# Swaps in an antibody Fv and their predicted effects

The target is a nucleotide modification associated domain-containing protein from Actinomycetes.

Target sequence: MNTEMLAEMTRPTTEKALKKATRFQGNMMPVGEWIIATRWAWNFEREAMGYQAFCYRYTTAERGETASIRLAISSTEDHEDFTSQAEAGAWAMGMILAD

Starting Fv, with heavy (HC) and light (LC) chains each numbered sequentially: VH: QVQLVQSGAEVKKPGASVKVSCKASGYTYTNYAMNWVRQAPRQGLEWMGMILFSTGKARYAQKFKDRVTMTRDTSTSTVYMELSSLRSEDTAVYYCARALTYDSPEILQYWGQGTLVTVSS VL: DIVMTQTPLSLSVTPGQPASISCRSSESALNRDGNNDLYWYLHKPGQPPQLLIYLASNRESGVPDRFSGSGSGTDFTLKISRVEAEDVGVYYCMQYKEGTFTFGGGTKVEIK

Predicted structure:
Amino acid sequence: MNTEMLAEMTRPTTEKALKKATRFQGNMMPVGEWIIATRWAWNFEREAMGYQAFCYRYTTAERGETASIRLAISSTEDHEDFTSQAEAGAWAMGMILAD
Amino acid sequence: QVQLVQSGAEVKKPGASVKVSCKASGYTYTNYAMNWVRQAPRQGLEWMGMILFSTGKARYAQKFKDRVTMTRDTSTSTVYMELSSLRSEDTAVYYCARALTYDSPEILQYWGQGTLVTVSS
Amino acid sequence: DIVMTQTPLSLSVTPGQPASISCRSSESALNRDGNNDLYWYLHKPGQPPQLLIYLASNRESGVPDRFSGSGSGTDFTLKISRVEAEDVGVYYCMQYKEGTFTFGGGTKVEIK
């Protein structure tokens, strides 16, 4: 079994599988070792709806263990909010590129 | 495991206030929303509002906005719901509930055991 | 305000027979992300409510596969393929919209 086949067997790579693994209720897109996620949600500071962005990171699967996904970056922890999905996605992309 | 433990049952007279507590344990993150949901006798479930634990900002259901206040104590990992100007129709079991993760606040996975508040003359 | 209407108000079901519960909302549950923010809970006597279905059709972990949810927009259905004694309680649909939660009136399921 090659490395790419193993990754497909042990890590979710489709949006459906990612949403099941994380229970994320928005859009998710894998980007290399990262997953960019965006959602339309309530912003407590603005008291209005807005887009939020999150960056998940695949964790390295241990021998005999399933892969896991860790939330590493959250726009809500930085008190960021966006008016479009594209703006939220761009912010998340910028965050993973700066990593 | 996430656990939510609420304060004990209360008996109140009309016009009084009640403050119910919900202590959370079994997690390391504090950026979550705690919700309050009640059920009066022979009635359905009714959402009252939510509070973001990290900042103390709250959002209240329109029905309760003039009578409910939600607060939190970061040092004890406890959320409070205070309902004022109590009436007999406020007799209910009050639940705290929260999501599995703070990035999916719509899924109320974890619930407290409930607190019975009885309002009677 | 959003009005969630459940039908029927109560069901009396012979053990092993199917049950079907309808939930209708005055406002679409379809969100900007293309998901239906519609949830099903079971409230058994003496216990807190228990999540069964999230995003209209996804079973929560530990929920038997005899439970299924379907629907989109304003009309949703919870089905129990074979009702068991442990399924007794009141079933609620709930809609999340604009940062608020709205529960349906509930459907009581009993064994006859």

All structures and effects on binding here are a model's predictions, plausible but not measured.

## Round 1

Q: LC N35 in CDR-L1 hydrogen-bonds to target K19 and the Q25 backbone, while LC G99 in CDR-L3 grazes target W42 and M49. What does LC N35→L / LC G99→F do to the interaction?

A: It loosens the predicted interaction, so the starting Fv remains the parent sequence. The phenylalanine reaches target A41, W42 and F44, but the leucine finds no lasting partner and the binder shifts. Lost hydrogen bonds or added bulk could be responsible.

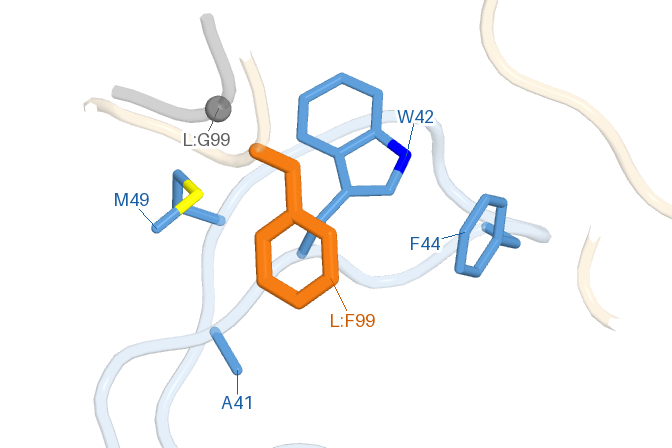
LC G99→F is shown with the old residue gray, the new one orange, and target A41, W42, F44 and M49 blue. Throughout, dashed lines are the polar contacts of just the one model drawn; the discussion ignores those that don't recur across predictions.

## Round 2

Q: LC R32 in CDR-L1 rests against target W40, and LC G99 lies near target W42. Will LC R32→Y / LC G99→M let the binder engage more strongly?

A: No, less strongly, the model predicts. The variant has no reliable pose, so contacts cannot explain why, though both rounds so far put bulk at LC 99.

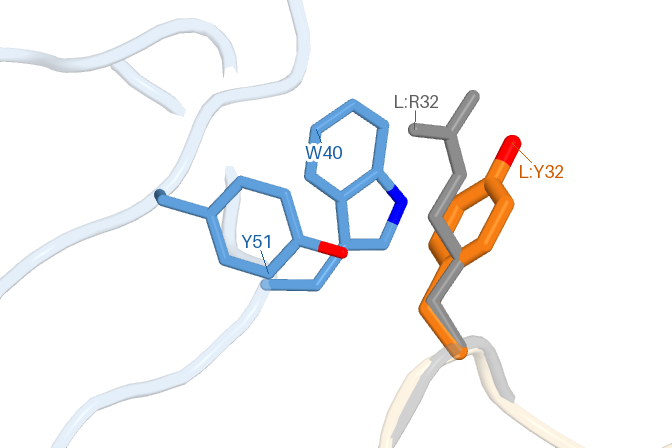
LC R32→Y is overlaid on the parent's pose beside target W40 and Y51.

## Round 3

Q: HC N31 in CDR-H1 skims target T76 and E77, and HC S104 in CDR-H3 hydrogen-bonds to the backbone of target R23. Is binding preserved, improved or reduced following HC N31→R / HC S104→V?

A: Predicted binding is improved, and this becomes the parent sequence. The arginine meets target E77, and the valine nestles against target R23 and F24. A positive charge near an acid and nonpolar packing on a loop may both help.

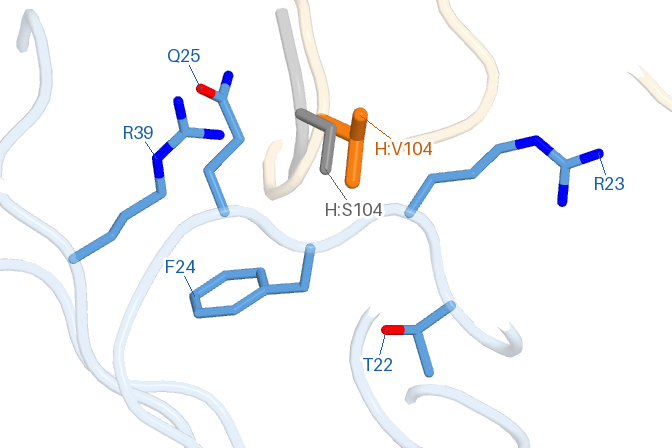
HC S104→V is shown with target T22, R23, F24, Q25 and R39.

## Round 4

Q: In CDR-L1, LC D33 touches target G26 and LC D37 hydrogen-bonds to target Q25. Does LC D33→N / LC D37→N impair binding?

A: No, modelled binding is left intact, and the parent sequence stays. LC N37 keeps the bond, while LC N33 contacts target R39 and bonds to the W40 backbone. HC E106 loses its salt bridge to target R39, perhaps offsetting that gain.

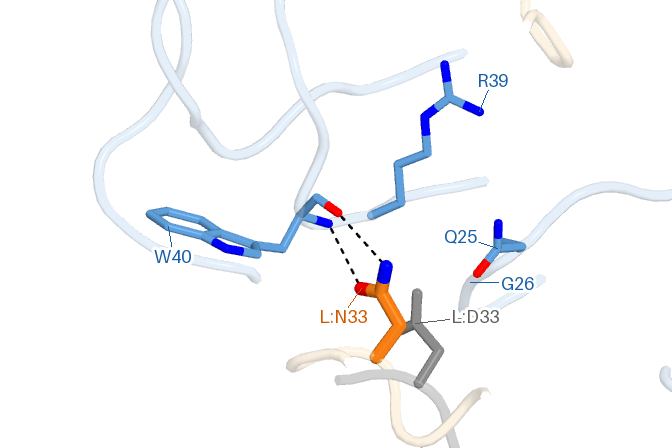
LC D33→N is shown with target Q25, G26, R39 and W40.

## Round 5

Q: HC R59 in CDR-H2 lies against target W42, and LC D37 bonds to target Q25. Would HC R59→E / LC D37→R hurt the binder's grip?

A: Yes, it is expected to weaken binding. LC R37 bonds to the backbone at target Q25 and W40, but HC E106 loses its links to target Q25 and R39. HC E59 also sits near target E47, where the negative charges probably repel.

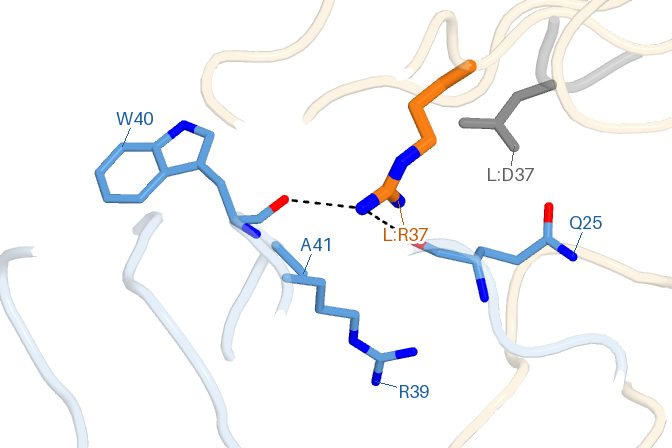
LC D37→R is shown with target Q25, R39, W40 and A41.

## Round 6

Q: HC R31 contacts target E77, and HC V104 contacts target R23 and F24. What does HC R31→G / HC V104→S do to the interaction?

A: It loosens the computed interaction. The glycine holds on to nothing, the serine regains its bond to the target R23 backbone, and the pose moves. That bond apparently cannot replace the packing lost at both sites.

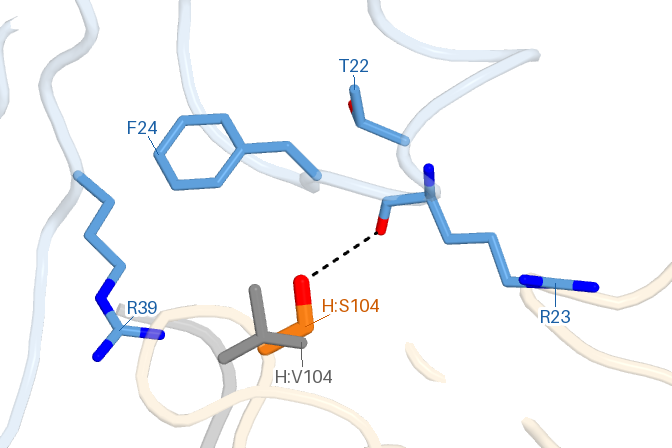
HC V104→S is shown with target T22, R23, F24 and R39.

## Round 7

Q: LC D37 bonds to target Q25, and LC G99 brushes target W42 and F44. Will LC D37→F / LC G99→S let the binder engage more strongly?

A: No, about as strongly in the prediction, and neither swap is kept. The phenylalanine leans on target Q25, and the serine bonds to the target W42 backbone. HC K57 loses its bonds to target E45 and E47, which may cancel any benefit.

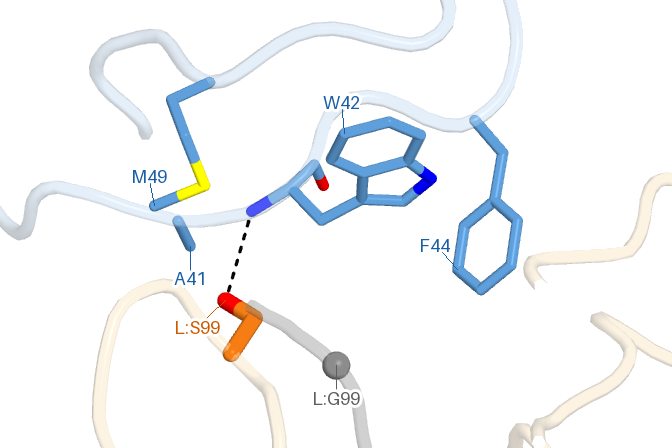
LC G99→S is shown with target A41, W42, F44 and M49.

## Round 8

Q: HC T101 in CDR-H3 has no consistent target contact, and LC D33 touches target G26. Is binding preserved, improved or reduced following HC T101→S / LC D33→N?

A: It is predicted to improve, giving a new parent sequence. The serine makes no lasting contact, while LC N33 again meets target R39 and W40 and bonds to the latter's backbone. That bond may help, but it brings no net gain in round 4, so the accompanying swap seems to matter.

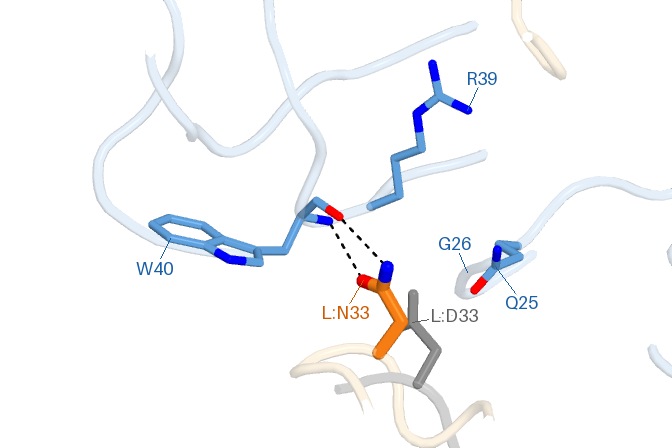
LC D33→N appears beside target Q25, G26, R39 and W40.

## Round 9

Q: HC S54 in CDR-H2 has no regular target partner, and HC V104 rests on target R23. Does HC S54→G / HC V104→S impair binding?

A: Yes, predicted binding is impaired. The glycine adds no contact, and HC S104 only skims target T22, R23 and R39. Losing the valine's packing is the likelier cause.

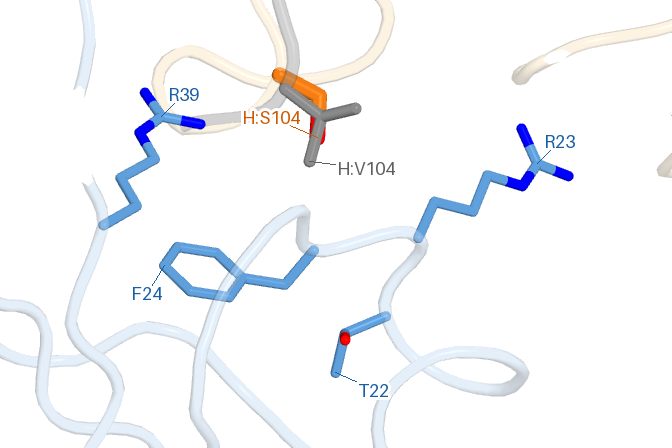
HC V104→S appears beside target T22, R23, F24 and R39.

## Round 10

Q: Neither HC A33 in CDR-H1 nor HC S101 consistently touches the target. Would HC A33→F / HC S101→G hurt the binder's grip?

A: No, it is expected to improve it, and both swaps enter the parent sequence. The phenylalanine settles against target F44, as do HC K57 and HC R59. Enclosing that aromatic ring probably helps, although the glycine, without a contact of its own, might let CDR-H3 fit better.

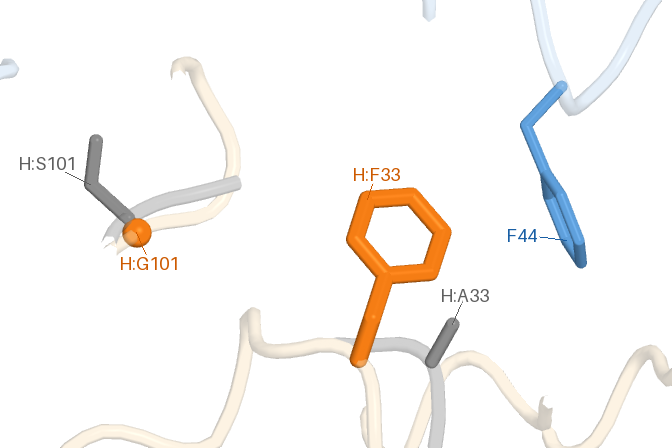
HC A33→F / HC S101→G is shown with target F44.

## Round 11

Q: HC P105 in CDR-H3 grazes target R39, and LC N33 bonds to the target W40 backbone. What does HC P105→L / LC N33→G do to the interaction?

A: It loosens the modelled interaction. The leucine still only grazes target R39, and the glycine gives up the backbone bond. That loss, or the removal of a loop-stiffening proline, may outweigh the restored salt bridge between HC E106 and target R39.

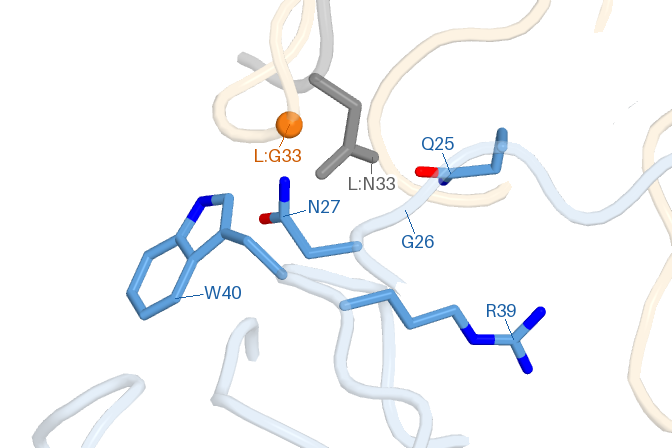
LC N33→G is shown with target Q25, G26, N27, R39 and W40.

## Round 12

Q: HC Y102 in CDR-H3 hydrogen-bonds to target E45 and T76 and touches target F54, L71, S74 and E77. LC D37 bonds to target Q25. Will HC Y102→L / LC D37→I let the binder engage more strongly?

A: No, about as strongly by prediction, so the parent sequence stands. The leucine retains only target E77, and the isoleucine lies against target Q25. New contacts from LC N33 to target Q25, G26 and R39 may compensate, but they do not fully explain the tolerance.

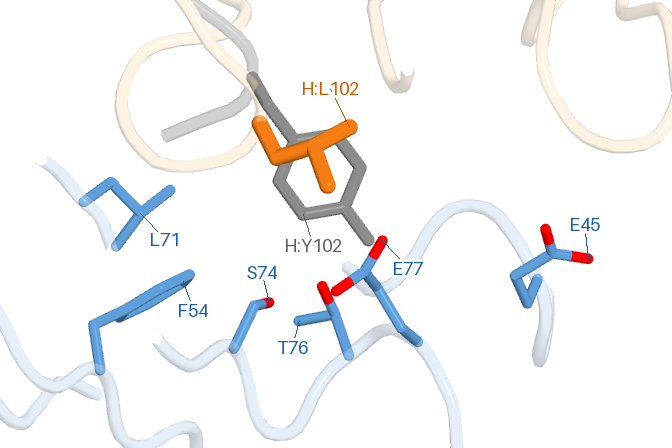
HC Y102→L is shown with target E45, F54, L71, S74, T76 and E77.

## Round 13

Q: HC V104 rests on target R23, and LC N31 in CDR-L1 hydrogen-bonds to target Q25. Is binding preserved, improved or reduced following HC V104→M / LC N31→S?

A: Computed binding is reduced, although the serine keeps the bond and the methionine reaches target R23 and F24. HC Y102 leaves target L71 and LC N35 loses its bond to target Q25, suggesting that the swaps unsettle their neighbours.

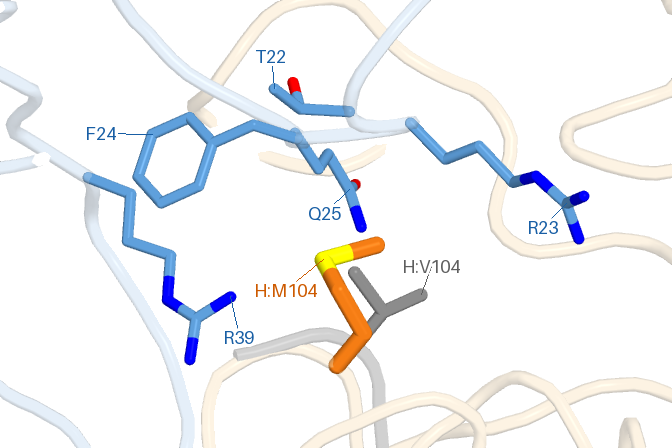
HC V104→M is shown with target T22, R23, F24, Q25 and R39.

## Round 14

Q: HC R31 touches target L71 and forms a salt bridge with target E77. LC R32 lies on target W40 and bonds to target Y51. Does HC R31→M / LC R32→T impair binding?

A: No, predicted binding is left intact, and the parent sequence stays. The methionine still contacts target E77, while the threonine touches target W40 and bonds to its backbone. Reach may matter more than charge at HC 31.

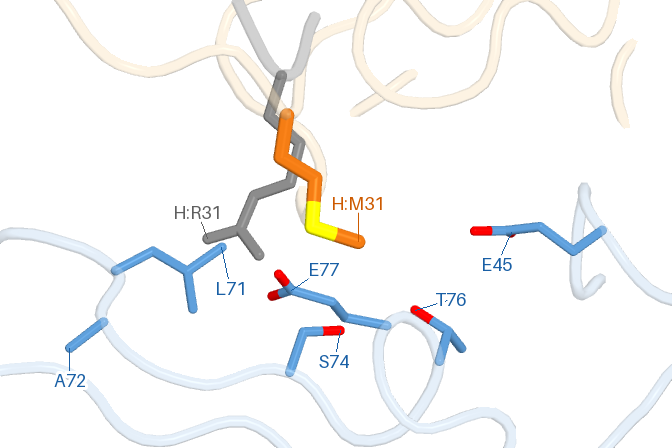
HC R31→M is shown with target E45, L71, A72, S74, T76 and E77.

## Round 15

Q: HC F33 sits against target F44, and LC L55 in CDR-L2 against target Q25. Would HC F33→V / LC L55→R hurt the binder's grip?

A: Yes, it is predicted to weaken binding. The valine falls short of target F44, and HC Y102 loses target L71, S74 and T76. The arginine keeps target Q25 and bonds to the R23 backbone. Lost aromatic packing is a likely cause, though a positive charge near target R23 may contribute.

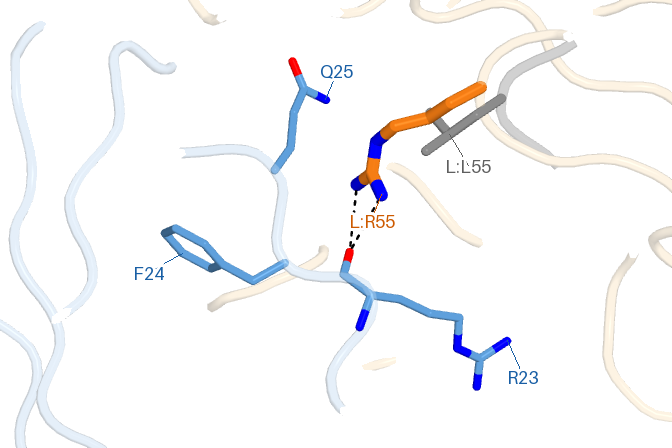
LC L55→R is shown with target R23, F24 and Q25.

## Round 16

Q: HC T55 in CDR-H2 makes no lasting target contact, and HC V104 rests on target R23. What does HC T55→S / HC V104→S do to the interaction?

A: It loosens the predicted interaction. HC S55 gains no partner, and HC S104 merely brushes target T22. Serine at HC 104 also fares worse with different companions in rounds 6 and 9, which points to the valine's importance.

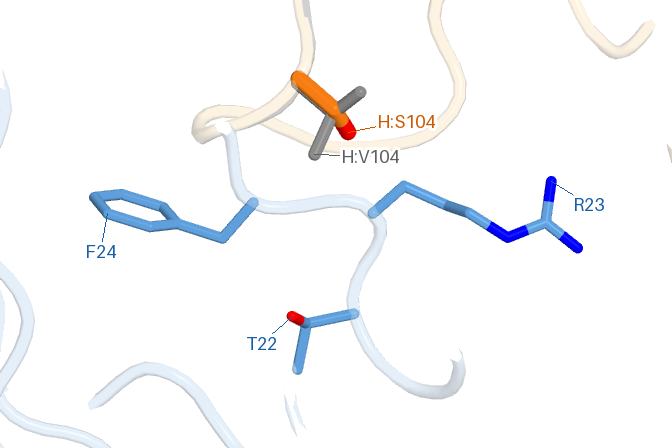
HC V104→S is shown with target T22, R23 and F24.

## Round 17

Q: HC R31 contacts target L71 and pairs with target E77, while LC N35 bonds to target Q25. Will HC R31→K / LC N35→H let the binder engage more strongly?

A: No, about as strongly in the model, and neither swap is kept. The lysine preserves the salt bridge, and the histidine touches target Q25 and bonds to target K19. Both probably retain enough of the old chemistry.

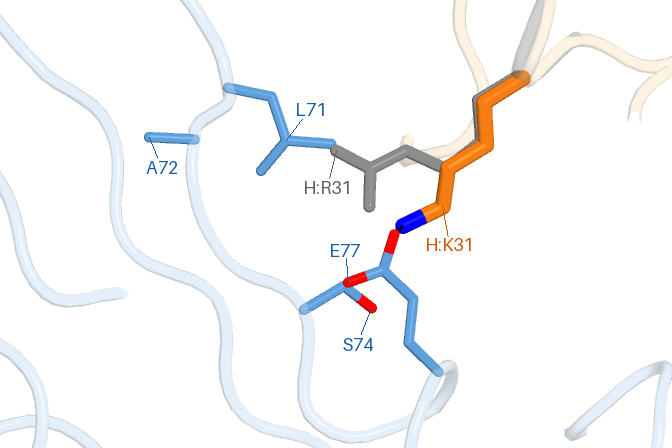
HC R31→K is shown with target L71, A72, S74 and E77.

## The best design and what the predictions favor

The round 10 variant ranks highest, far above the start, and its interface is predicted with confidence. It carries HC N31→R / HC A33→F / HC T101→G / HC S104→V / LC D33→N.

Final sequence: VH: QVQLVQSGAEVKKPGASVKVSCKASGYTYTRYFMNWVRQAPRQGLEWMGMILFSTGKARYAQKFKDRVTMTRDTSTSTVYMELSSLRSEDTAVYYCARALGYDVPEILQYWGQGTLVTVSS VL: DIVMTQTPLSLSVTPGQPASISCRSSESALNRNGNNDLYWYLHKPGQPPQLLIYLASNRESGVPDRFSGSGSGTDFTLKISRVEAEDVGVYYCMQYKEGTFTFGGGTKVEIK

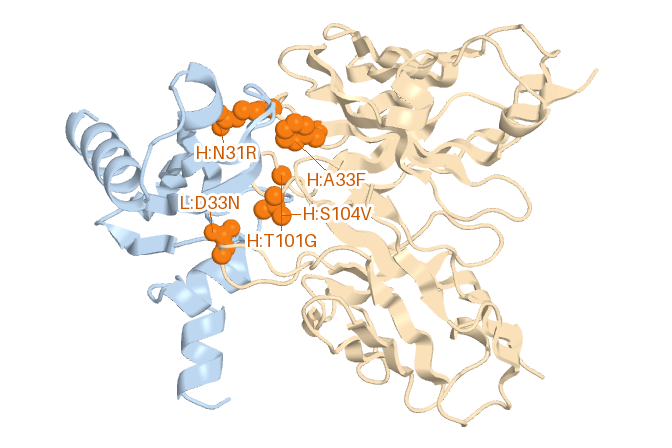
The final complex is shown with the target pale blue, the binder pale orange, and side chains that differ from the start as orange spheres.

Because the swaps come in pairs, preferences at single positions are inferences. The predictions favor a compact nonpolar valine at HC 104 against target R23. They also favor an aromatic ring at HC 33, joining HC M50, L52, K57 and R59 around target F44. At HC 31, a long side chain such as arginine, lysine or methionine suits target E77.

On the light chain, they favor asparagine at LC 33 for the target W40 backbone, and polar residues at LC 31 and LC 35 around target Q25. LC 37 accepts several neutral side chains, and HC 102 tolerates leucine despite the tyrosine's broad contacts. HC D103 bonds to target R39 and Y56, and LC E60 pairs with target R23, but neither is varied here.

The predictions disfavor variants with serine or methionine at HC 104, valine at HC 33, glycine at LC 33, bulk at LC 99, or an acid at HC 59 beside target E47. An added contact is no guarantee of a gain, since the rest of the interface often loses something in exchange.